# A nanobody against glutaredoxin, one side chain at a time

A phenylalanine sits near the start of a helix in this glutaredoxin, just past the cysteine of its Cys-Gly-Phe-Ser motif. Around it lie polar helical residues, loops and a second helix. The binder is a nanobody, a single antibody domain with three variable loops, CDR1 to CDR3. Every structure here is computed, and everything said about binding is a prediction rather than a measurement.

Target sequence: METIDKIKQQIAENTILLYMKGSPKLPSCGFSSQASQALMACGEKFAYVDILQNPDIRAELPKYAQWPTFPQLWVEGELIGGCDIILEMFQKGELQPLIKEAAARNEGDAE

Starting nanobody: QVQLVQSGGGLVQAGGSLRLSCAASVRISSLKLMGWYRQAPGKQRELVADIIFGRYIFYADSGKGRFTISRDNAKNTVYLQMNRLKPEDTAVYYCHASRDSDDASEAWGQGTQVTVSS

A model of the two together, with the target as the first chain:
Amino acid sequence: METIDKIKQQIAENTILLYMKGSPKLPSCGFSSQASQALMACGEKFAYVDILQNPDIRAELPKYAQWPTFPQLWVEGELIGGCDIILEMFQKGELQPLIKEAAARNEGDAE
Amino acid sequence: QVQLVQSGGGLVQAGGSLRLSCAASVRISSLKLMGWYRQAPGKQRELVADIIFGRYIFYADSGKGRFTISRDNAKNTVYLQMNRLKPEDTAVYYCHASRDSDDASEAWGQGTQVTVSS
Repeated sequence: METIDKIKQQIAENTILLYMKGSPKLPSCGFSSQASQALMACGEKFAYVDILQNPDIRAELPKYAQWPTFPQLWVEGELIGGCDIILEMFQKGELQPLIKEAAARNEGDAE
Repeated sequence: QVQLVQSGGGLVQAGGSLRLSCAASVRISSLKLMGWYRQAPGKQRELVADIIFGRYIFYADSGKGRFTISRDNAKNTVYLQMNRLKPEDTAVYYCHASRDSDDASEAWGQGTQVTVSS
């Protein structure tokens, strides 16, 4: 499977997906750490990909997304943004509603 | 190239306090990430505290309520104030900084030993 196909599949199959350095339990940089903490505080399950363990994705995703940095938050197939956008939305109280509405739509679709 | 020079640290009895300092070779307002990590013998390096984008502060649970990160722009220095120290805080502490989220702008201090005796 080509890397671009893996990326498209991950984004399509995961309603809320965070590409990050490390994992939510063991983040490998401060940007990924704070972004994942904010996302966890929203209270919904999400998938993640550790790009340090997936160097093909680390190399290709910035080109596909036209977004050069990590972390990257993808919701319902759309790139929401990186660390600065995630934290700004969280501080403004905008992130949690976006996440909860996406999770609710996914549960409704599953019915 | 960003250089980070650490000072402070040393031996302290449990319950005591230490302040770690980290002087940067550039204006710290240009650093989107500044923070402190530590590594105890036989353990992975762990994040202790950081400041990102000049305003978002994080404290790991291990030091929350006891540790305070701060910065002095005039001195180009980031501090970690550690209060009510415990033997499990014994580790080498590393200052860390980055201009942005890419790996090429990352810098680490030389490390300073903190030893907390019972």

Residues are numbered sequentially along each chain, not by an antibody scheme. Each trial mutates the working design, the best found so far. This is initially the starting nanobody, which cannot be placed reliably on the target.

## CDR3 and the base of CDR2

Trial 1, Asp103Gly in CDR3, is predicted to diminish binding. Glycine removes a negative charge and loosens the backbone, but neither version has a dependable pose, so contacts cannot explain the result. Asp103 stays.

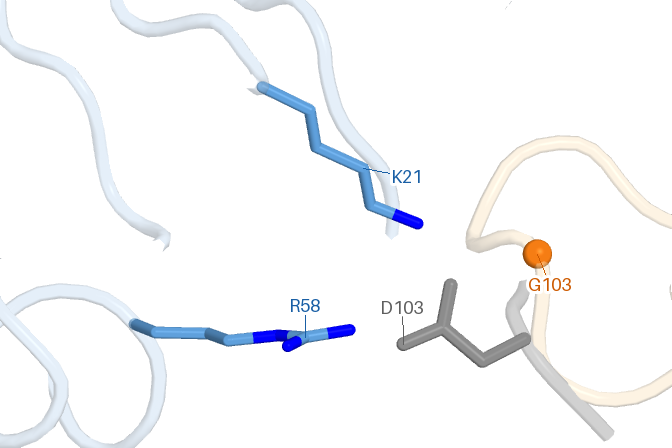
Asp103Gly near target Lys21 and Arg58, with the old side chain gray, the new one orange and target residues blue, as in all close-ups. Each close-up shows one of several predicted models, with close polar atoms joined by dashes; the text goes by what most predictions agree on, which may be fewer bonds.

In trial 2, Asp50Tyr in CDR2 raises predicted affinity greatly, and a well-defined complex appears. The tyrosine lies against target Gly30 and Ser33 and forms hydrogen bonds with Ser33, Gln34 and Gln37, as well as with the backbone of Gln34. A flat ring can approach a helix closely at a glycine, and a hydroxyl suits the polar residues beyond, which may be why tyrosine helps here. The Tyr50 variant becomes the working design.

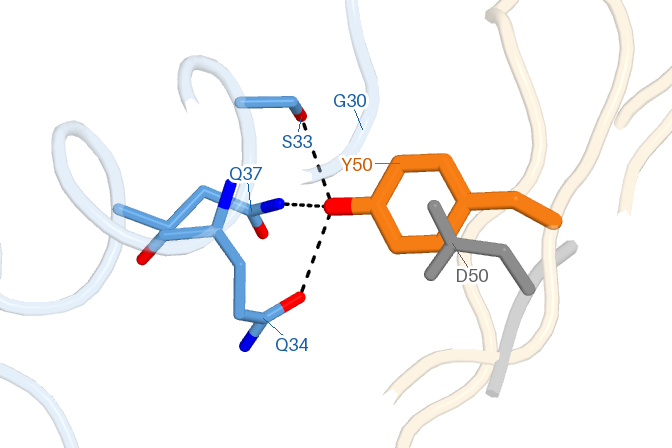
Asp50Tyr beside target Gly30, Ser33, Gln34 and Gln37.

Trial 3 introduces Ser101Tyr in CDR3, and predicted affinity falls sharply. The serine touches target Phe31 and hydrogen-bonds to Thr69, whereas the tyrosine variant has no clear docking position. Both side chains carry a hydroxyl, but the ring moves it much farther out and probably needs more room than this spot offers. Ser101 is retained.

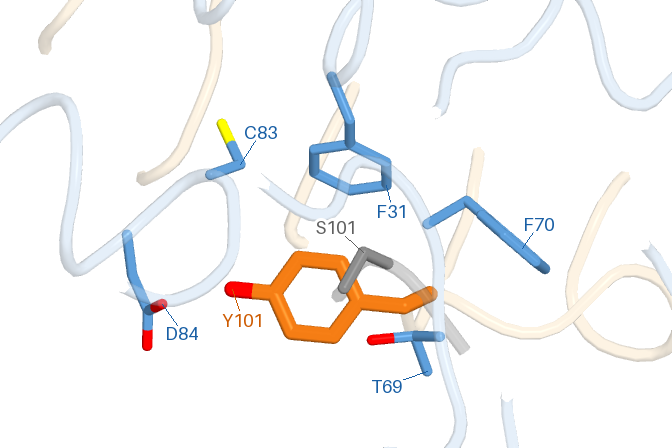
Ser101Tyr with target Phe31, Thr69, Phe70, Cys83 and Asp84.

Tyr50Gln, in trial 4, is predicted to diminish binding severely, and the pose becomes uncertain. Glutamine could in principle hydrogen-bond to the same serine and glutamines of the target, but it is flexible and has no ring to rest on Gly30. The ability to form hydrogen bonds is evidently not enough on its own, and Tyr50 remains.

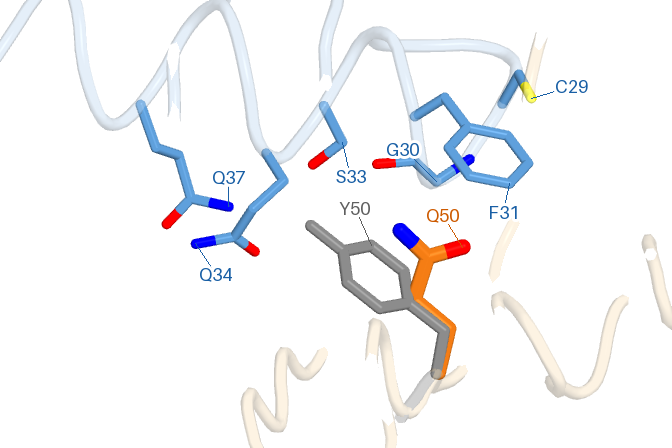
Tyr50Gln, laid onto the earlier pose, beside target residues Cys29 to Phe31, Ser33, Gln34 and Gln37.

## The surroundings of target Phe31

In trial 5, Leu33Ile in CDR1 brings a large fall in predicted affinity. The leucine covers target Gly30 and Phe31, and with isoleucine the nanobody no longer settles into a reliable pose. The two residues are isomers, but isoleucine branches closer to the backbone. That change of shape may fit poorly among the present neighbours, and the mutation is set aside.

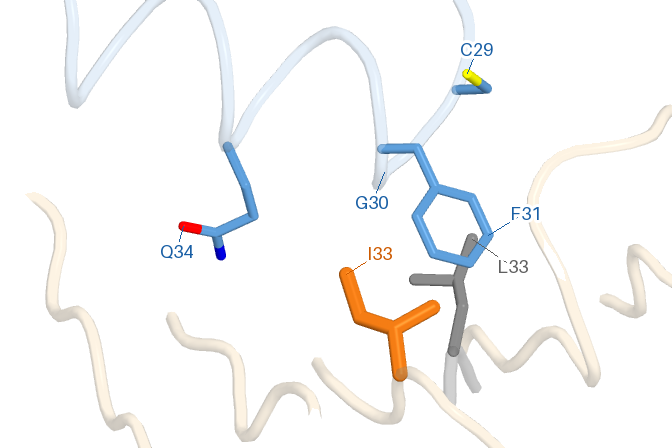
Leu33Ile next to target Cys29, Gly30, Phe31 and Gln34.

Trial 6, Phe53Ser in CDR2, is predicted to diminish binding greatly. The binder's ring reaches from target Phe31 to Cys83, Asp84 and Leu87 on the second helix. A small, polar serine is unlikely to cover this largely nonpolar patch, and the variant cannot be docked with confidence. Phe53 is kept.

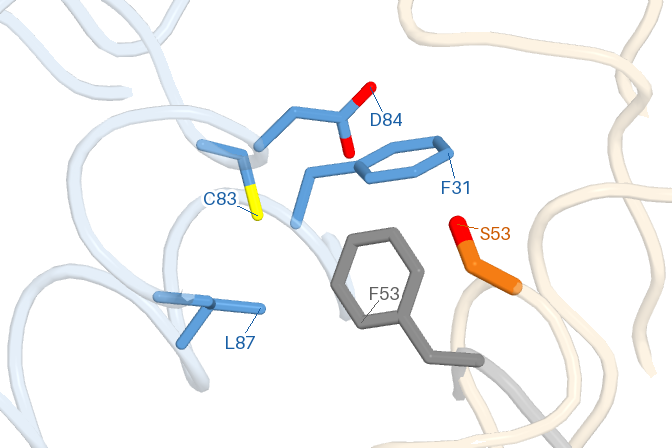
Phe53Ser facing target Phe31, Cys83, Asp84 and Leu87.

Trial 7 combines Ile52Trp in CDR2 with Asp100Glu in CDR3, and predicted affinity drops steeply. Ile52 nestles against target Phe31 and Gln34, while Asp100 only grazes Phe31; the double mutant has no trustworthy pose. Crowding by the large tryptophan is a plausible cause, but the longer acid may contribute, and the trial cannot separate them. Neither is adopted.

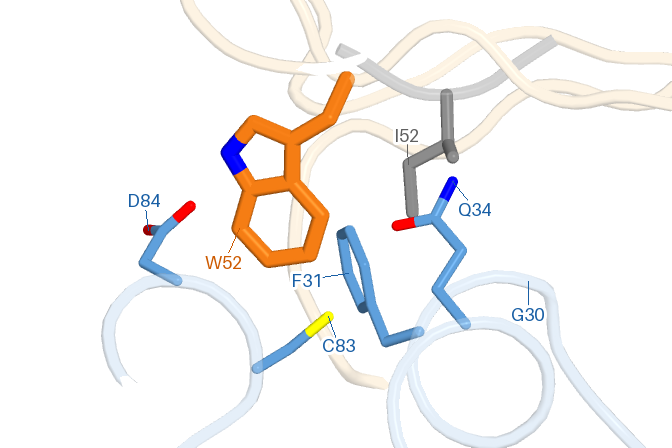
Ile52Trp among target Gly30, Phe31, Gln34, Cys83 and Asp84.

With Phe53Ala in trial 8, predicted affinity again falls a long way and the defined pose is lost. Alanine is nonpolar, so the earlier result with serine is hard to blame on the hydroxyl alone. Both substitutions remove the ring, suggesting that the patch from target Phe31 to Leu87 needs a broad side chain. The working design is unchanged.

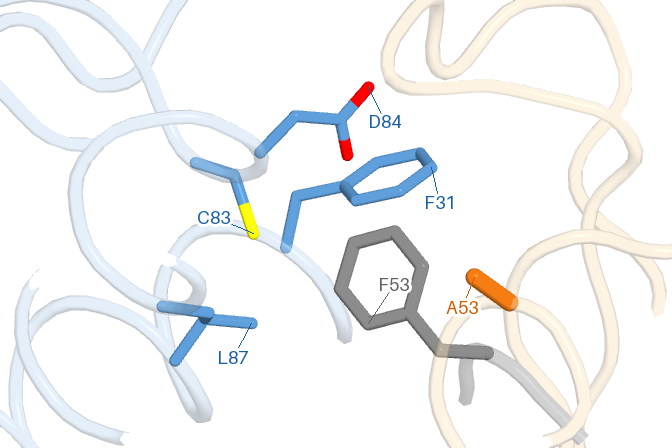
Phe53Ala facing target Phe31, Cys83, Asp84 and Leu87.

Trial 9 makes Ser98Pro at the base of CDR3, which is predicted to diminish binding drastically. Ser98 rests against target Phe31, and the proline variant cannot be placed securely. Proline restricts the backbone, lacks an amide hydrogen and takes more space than serine, so it may distort the loop where it meets the target's ring. Ser98 stays.

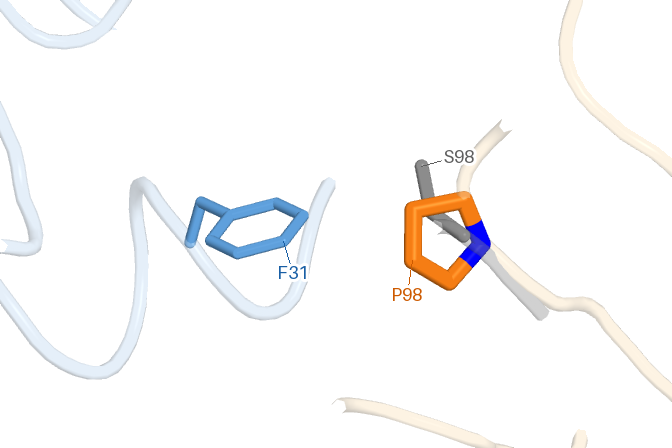
Ser98Pro, laid onto the earlier pose, next to target Phe31.

## The rim of the site

In trial 10, Arg55Asn in CDR2 causes a large fall in predicted affinity and leaves the docking unresolved. Arg55 only brushes target Gln91, so its contacts do not account for a loss of this size. Its charge or an influence on loop shape might matter. The arginine is retained.

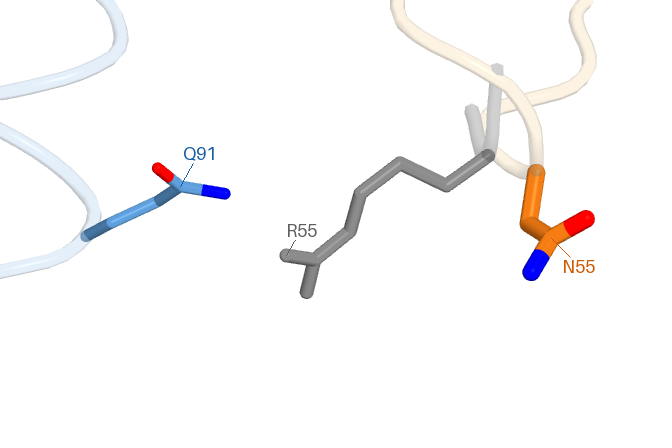
Arg55Asn, laid onto the earlier pose, near target Gln91.

Phe58Trp in CDR2, the mutation of trial 11, is predicted to boost binding. The phenylalanine touches target Gln37, whereas the tryptophan meets Pro27 in the loop before the helix. Binder Leu47, a framework residue, also gains contact with Pro27 and Cys29. Aromatic rings stack well against proline, and the larger indole seems to bring this side of the nanobody onto the loop. Trp58 joins Tyr50 in the working design.

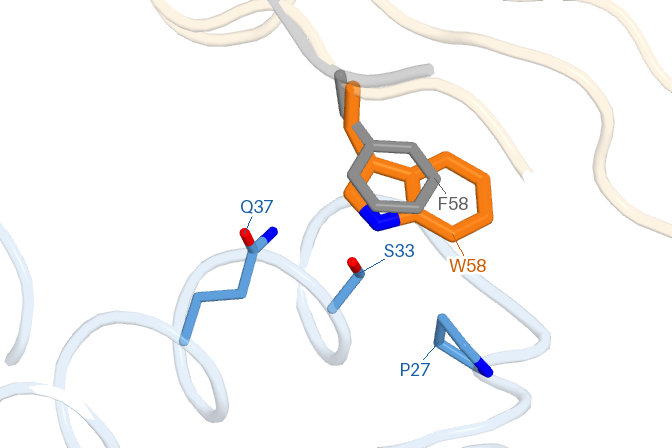
Phe58Trp with target Pro27, Ser33 and Gln37.

## The helix face from Gly30 to Gln37

Trial 12 repeats Leu33Ile, now with Trp58 present, and predicted affinity falls. This time the pose survives, and isoleucine touches target Gly30 and Phe31 just as leucine does. The differences lie elsewhere: binder Tyr50 gains packing against Gln34 and Trp58 against Gln37, while Leu47 loses Pro27 and Cys29. The nanobody appears to shift toward the helix at the expense of the loop. Leu33 stays in the working design.

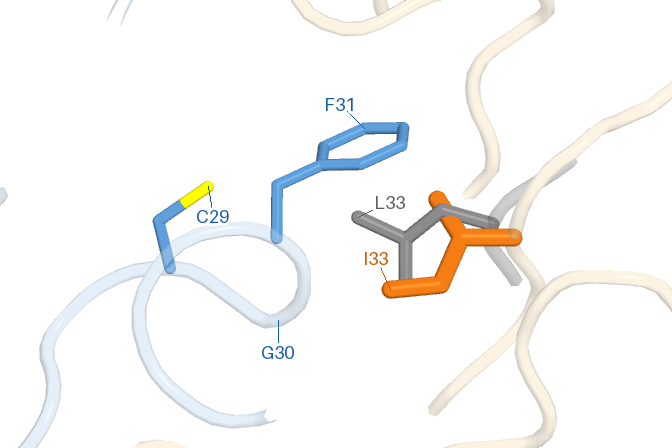
Leu33Ile beside target Cys29, Gly30 and Phe31.

In trial 13, Ile52Ser is predicted to diminish binding greatly, and no convincing complex forms. Serine probably leaves a gap where isoleucine lies against target Phe31 and Gln34. Together with the less clear-cut tryptophan result, this suggests a position suited to a medium-sized hydrophobic residue. Ile52 is kept.

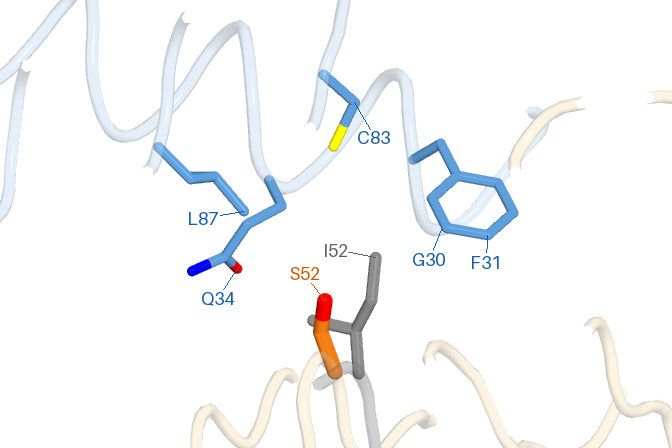
Ile52Ser among target Gly30, Phe31, Gln34, Cys83 and Leu87.

Trial 14 pairs Leu33Ile with Tyr50Asp, and predicted affinity rises greatly. Ile33 still covers target Gly30 and Phe31. Asp50 keeps the contact with Gly30 and hydrogen bonds to Ser33 and Gln34, but gives up the tyrosine's packing against Ser33 and its bonds to Gln37 and the Gln34 backbone.

The surrounding interface rearranges. Binder Lys32 now lies against target Asp84, Ile52 reaches Leu87, and the backbone of Tyr56 hydrogen-bonds to Gln34. Meanwhile, binder Tyr37 loses a hydrogen bond to the backbone of target Ser28, and Phe53 leaves Phe31 and Cys83.

This variant differs from that of trial 12 only at position 50, so aspartate is clearly favored over tyrosine when Ile33 and Trp58 are present, reversing the preference of trial 2. Perhaps the shorter side chain lets these neighbours seat better. Whether Ile33 is needed is unknown, since Asp50 and Trp58 are never tested with Leu33. Both mutations pass into the working design.

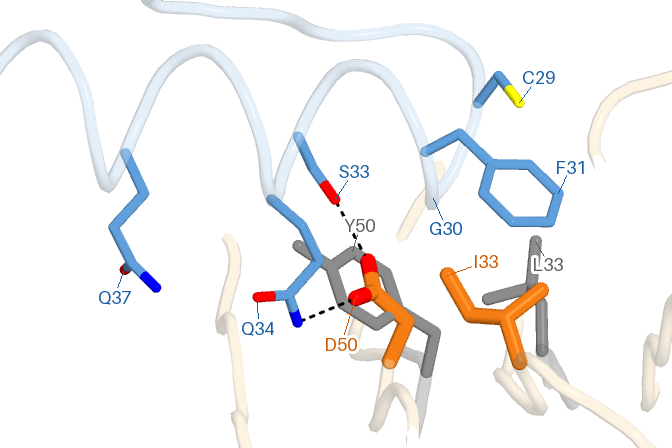
Tyr50Asp and Leu33Ile against target residues Cys29 to Phe31, Ser33, Gln34 and Gln37.

## CDR2 and CDR3 across the two helices

Trial 15 makes Phe53Ile and Arg55Leu together, and the pair is predicted to diminish binding severely. Phe53 lies on target Asp84 and Leu87, and Arg55 skims Gln91, but neither replacement holds a steady contact. Binder Tyr56 picks up target Phe90, while Leu47 loses Pro27 and Asp103 loses a salt bridge to Arg58. Binder Asp100 also moves away from the like-charged Asp84, a relief that evidently does not compensate. Such scattered changes suggest that the whole nanobody shifts, though neither mutation can be singled out. Both are discarded.

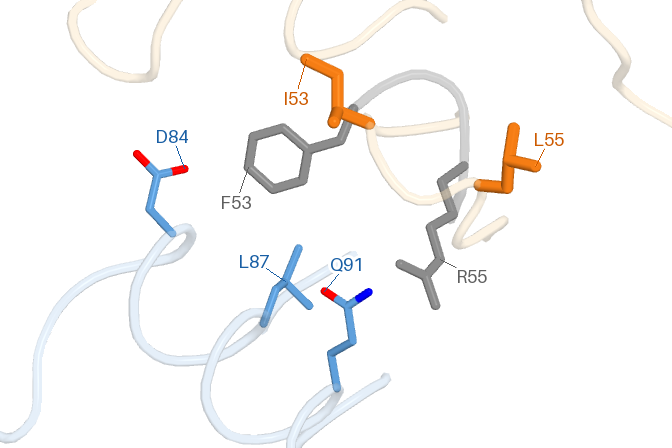
Phe53Ile and Arg55Leu near target Asp84, Leu87 and Gln91.

In trial 16, Arg55Ala and Ser101Leu send predicted affinity far down, leaving no reliable pose. Ser101 fits against target Phe31 and Thr69, where leucine may be too bulky, as tyrosine seems to be. However, the slight contact of Arg55 with Gln91 is no assurance that it can be spared, as trial 10 shows. Either mutation could be responsible, and neither is kept.

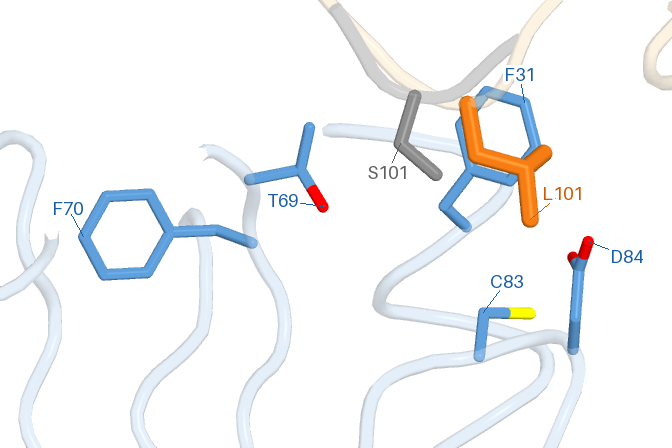
Ser101Leu, laid onto the earlier pose, with target Phe31, Thr69, Phe70, Cys83 and Asp84.

Asp50Gly, in trial 17, is predicted to diminish binding greatly, and the docking becomes uncertain. Glycine has no side chain to touch target Gly30 or to hydrogen-bond with Ser33 and Gln34. The advantage of aspartate over tyrosine therefore seems to involve polar contacts as well as compactness. Asp50 stays.

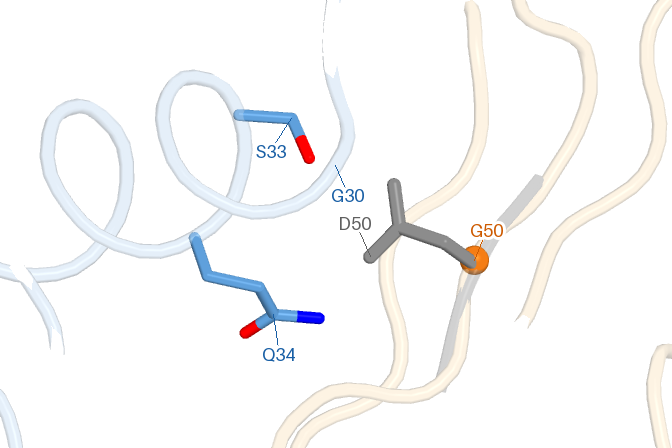
Asp50Gly, laid onto the earlier pose, beside target Gly30, Ser33 and Gln34.

Trial 18 introduces Ser98Tyr, and predicted affinity falls steeply, with no well-defined complex. An aromatic residue might seem a natural partner for target Phe31, but serine already touches that ring, so there is probably little room for another. Ser98 is retained.

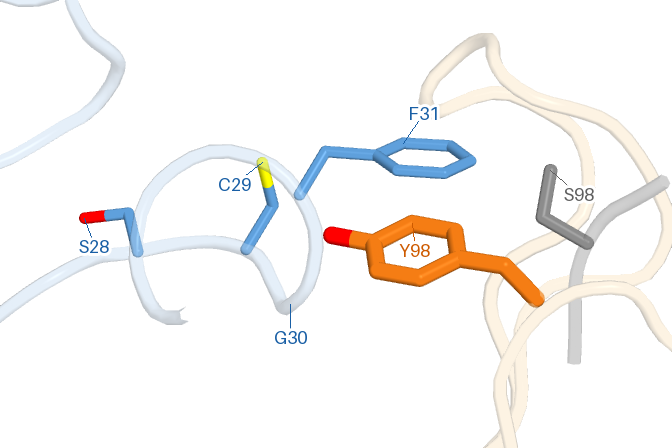
Ser98Tyr next to target Ser28, Cys29, Gly30 and Phe31.

## What the target asks of a binder

The best design overall is that of trial 14. It has a confidently modelled interface and far higher predicted affinity than the starting nanobody, yet differs from it only by Leu33Ile and Phe58Trp, because position 50 has returned to aspartate.

Final nanobody: QVQLVQSGGGLVQAGGSLRLSCAASVRISSLKIMGWYRQAPGKQRELVADIIFGRYIWYADSGKGRFTISRDNAKNTVYLQMNRLKPEDTAVYYCHASRDSDDASEAWGQGTQVTVSS

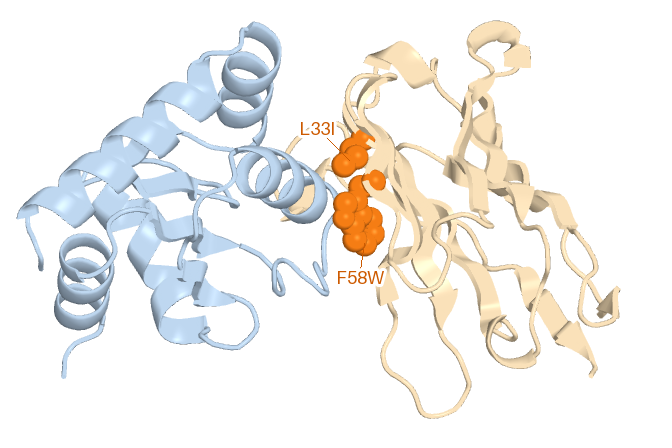
The final complex, with the target pale blue, the binder pale orange and the side chains that differ from the start as orange spheres.

The predictions favor a close-fitting collar around target Phe31, formed by binder Lys32, Ile33, Ile52, Ser98 and Ser101. Medium-sized aliphatic side chains suit positions 33 and 52, and small serines suit 98 and 101. Aromatic residues are favored to either side: Phe53 over target Asp84 and Leu87, and Trp58 over Pro27, Ser33 and Gln37, with framework Leu47 covering Pro27 and Cys29.

The target's polar helix face calls for hydrogen-bonding partners. Binder Asp50 serves Ser33 and Gln34, while the backbones of Tyr56 and Ile57 bind Gln34 and Gln37. Around the edge, modelled salt bridges join binder Lys32 to target Asp84, Asp61 to Lys25, and Asp103 to Lys21 and Arg58. Binder Asp100 remains close to the like-charged Asp84, a possible weakness that no trial isolates.

The predictions argue against bulk at 98 or 101, proline at 98, small residues at 52 or 53, and glycine at 50. They also favor keeping Arg55, although its contacts do not show why. Positions 33, 50 and 58 are best judged together, since a side chain that is disfavored among one set of neighbours can belong to the best design among another.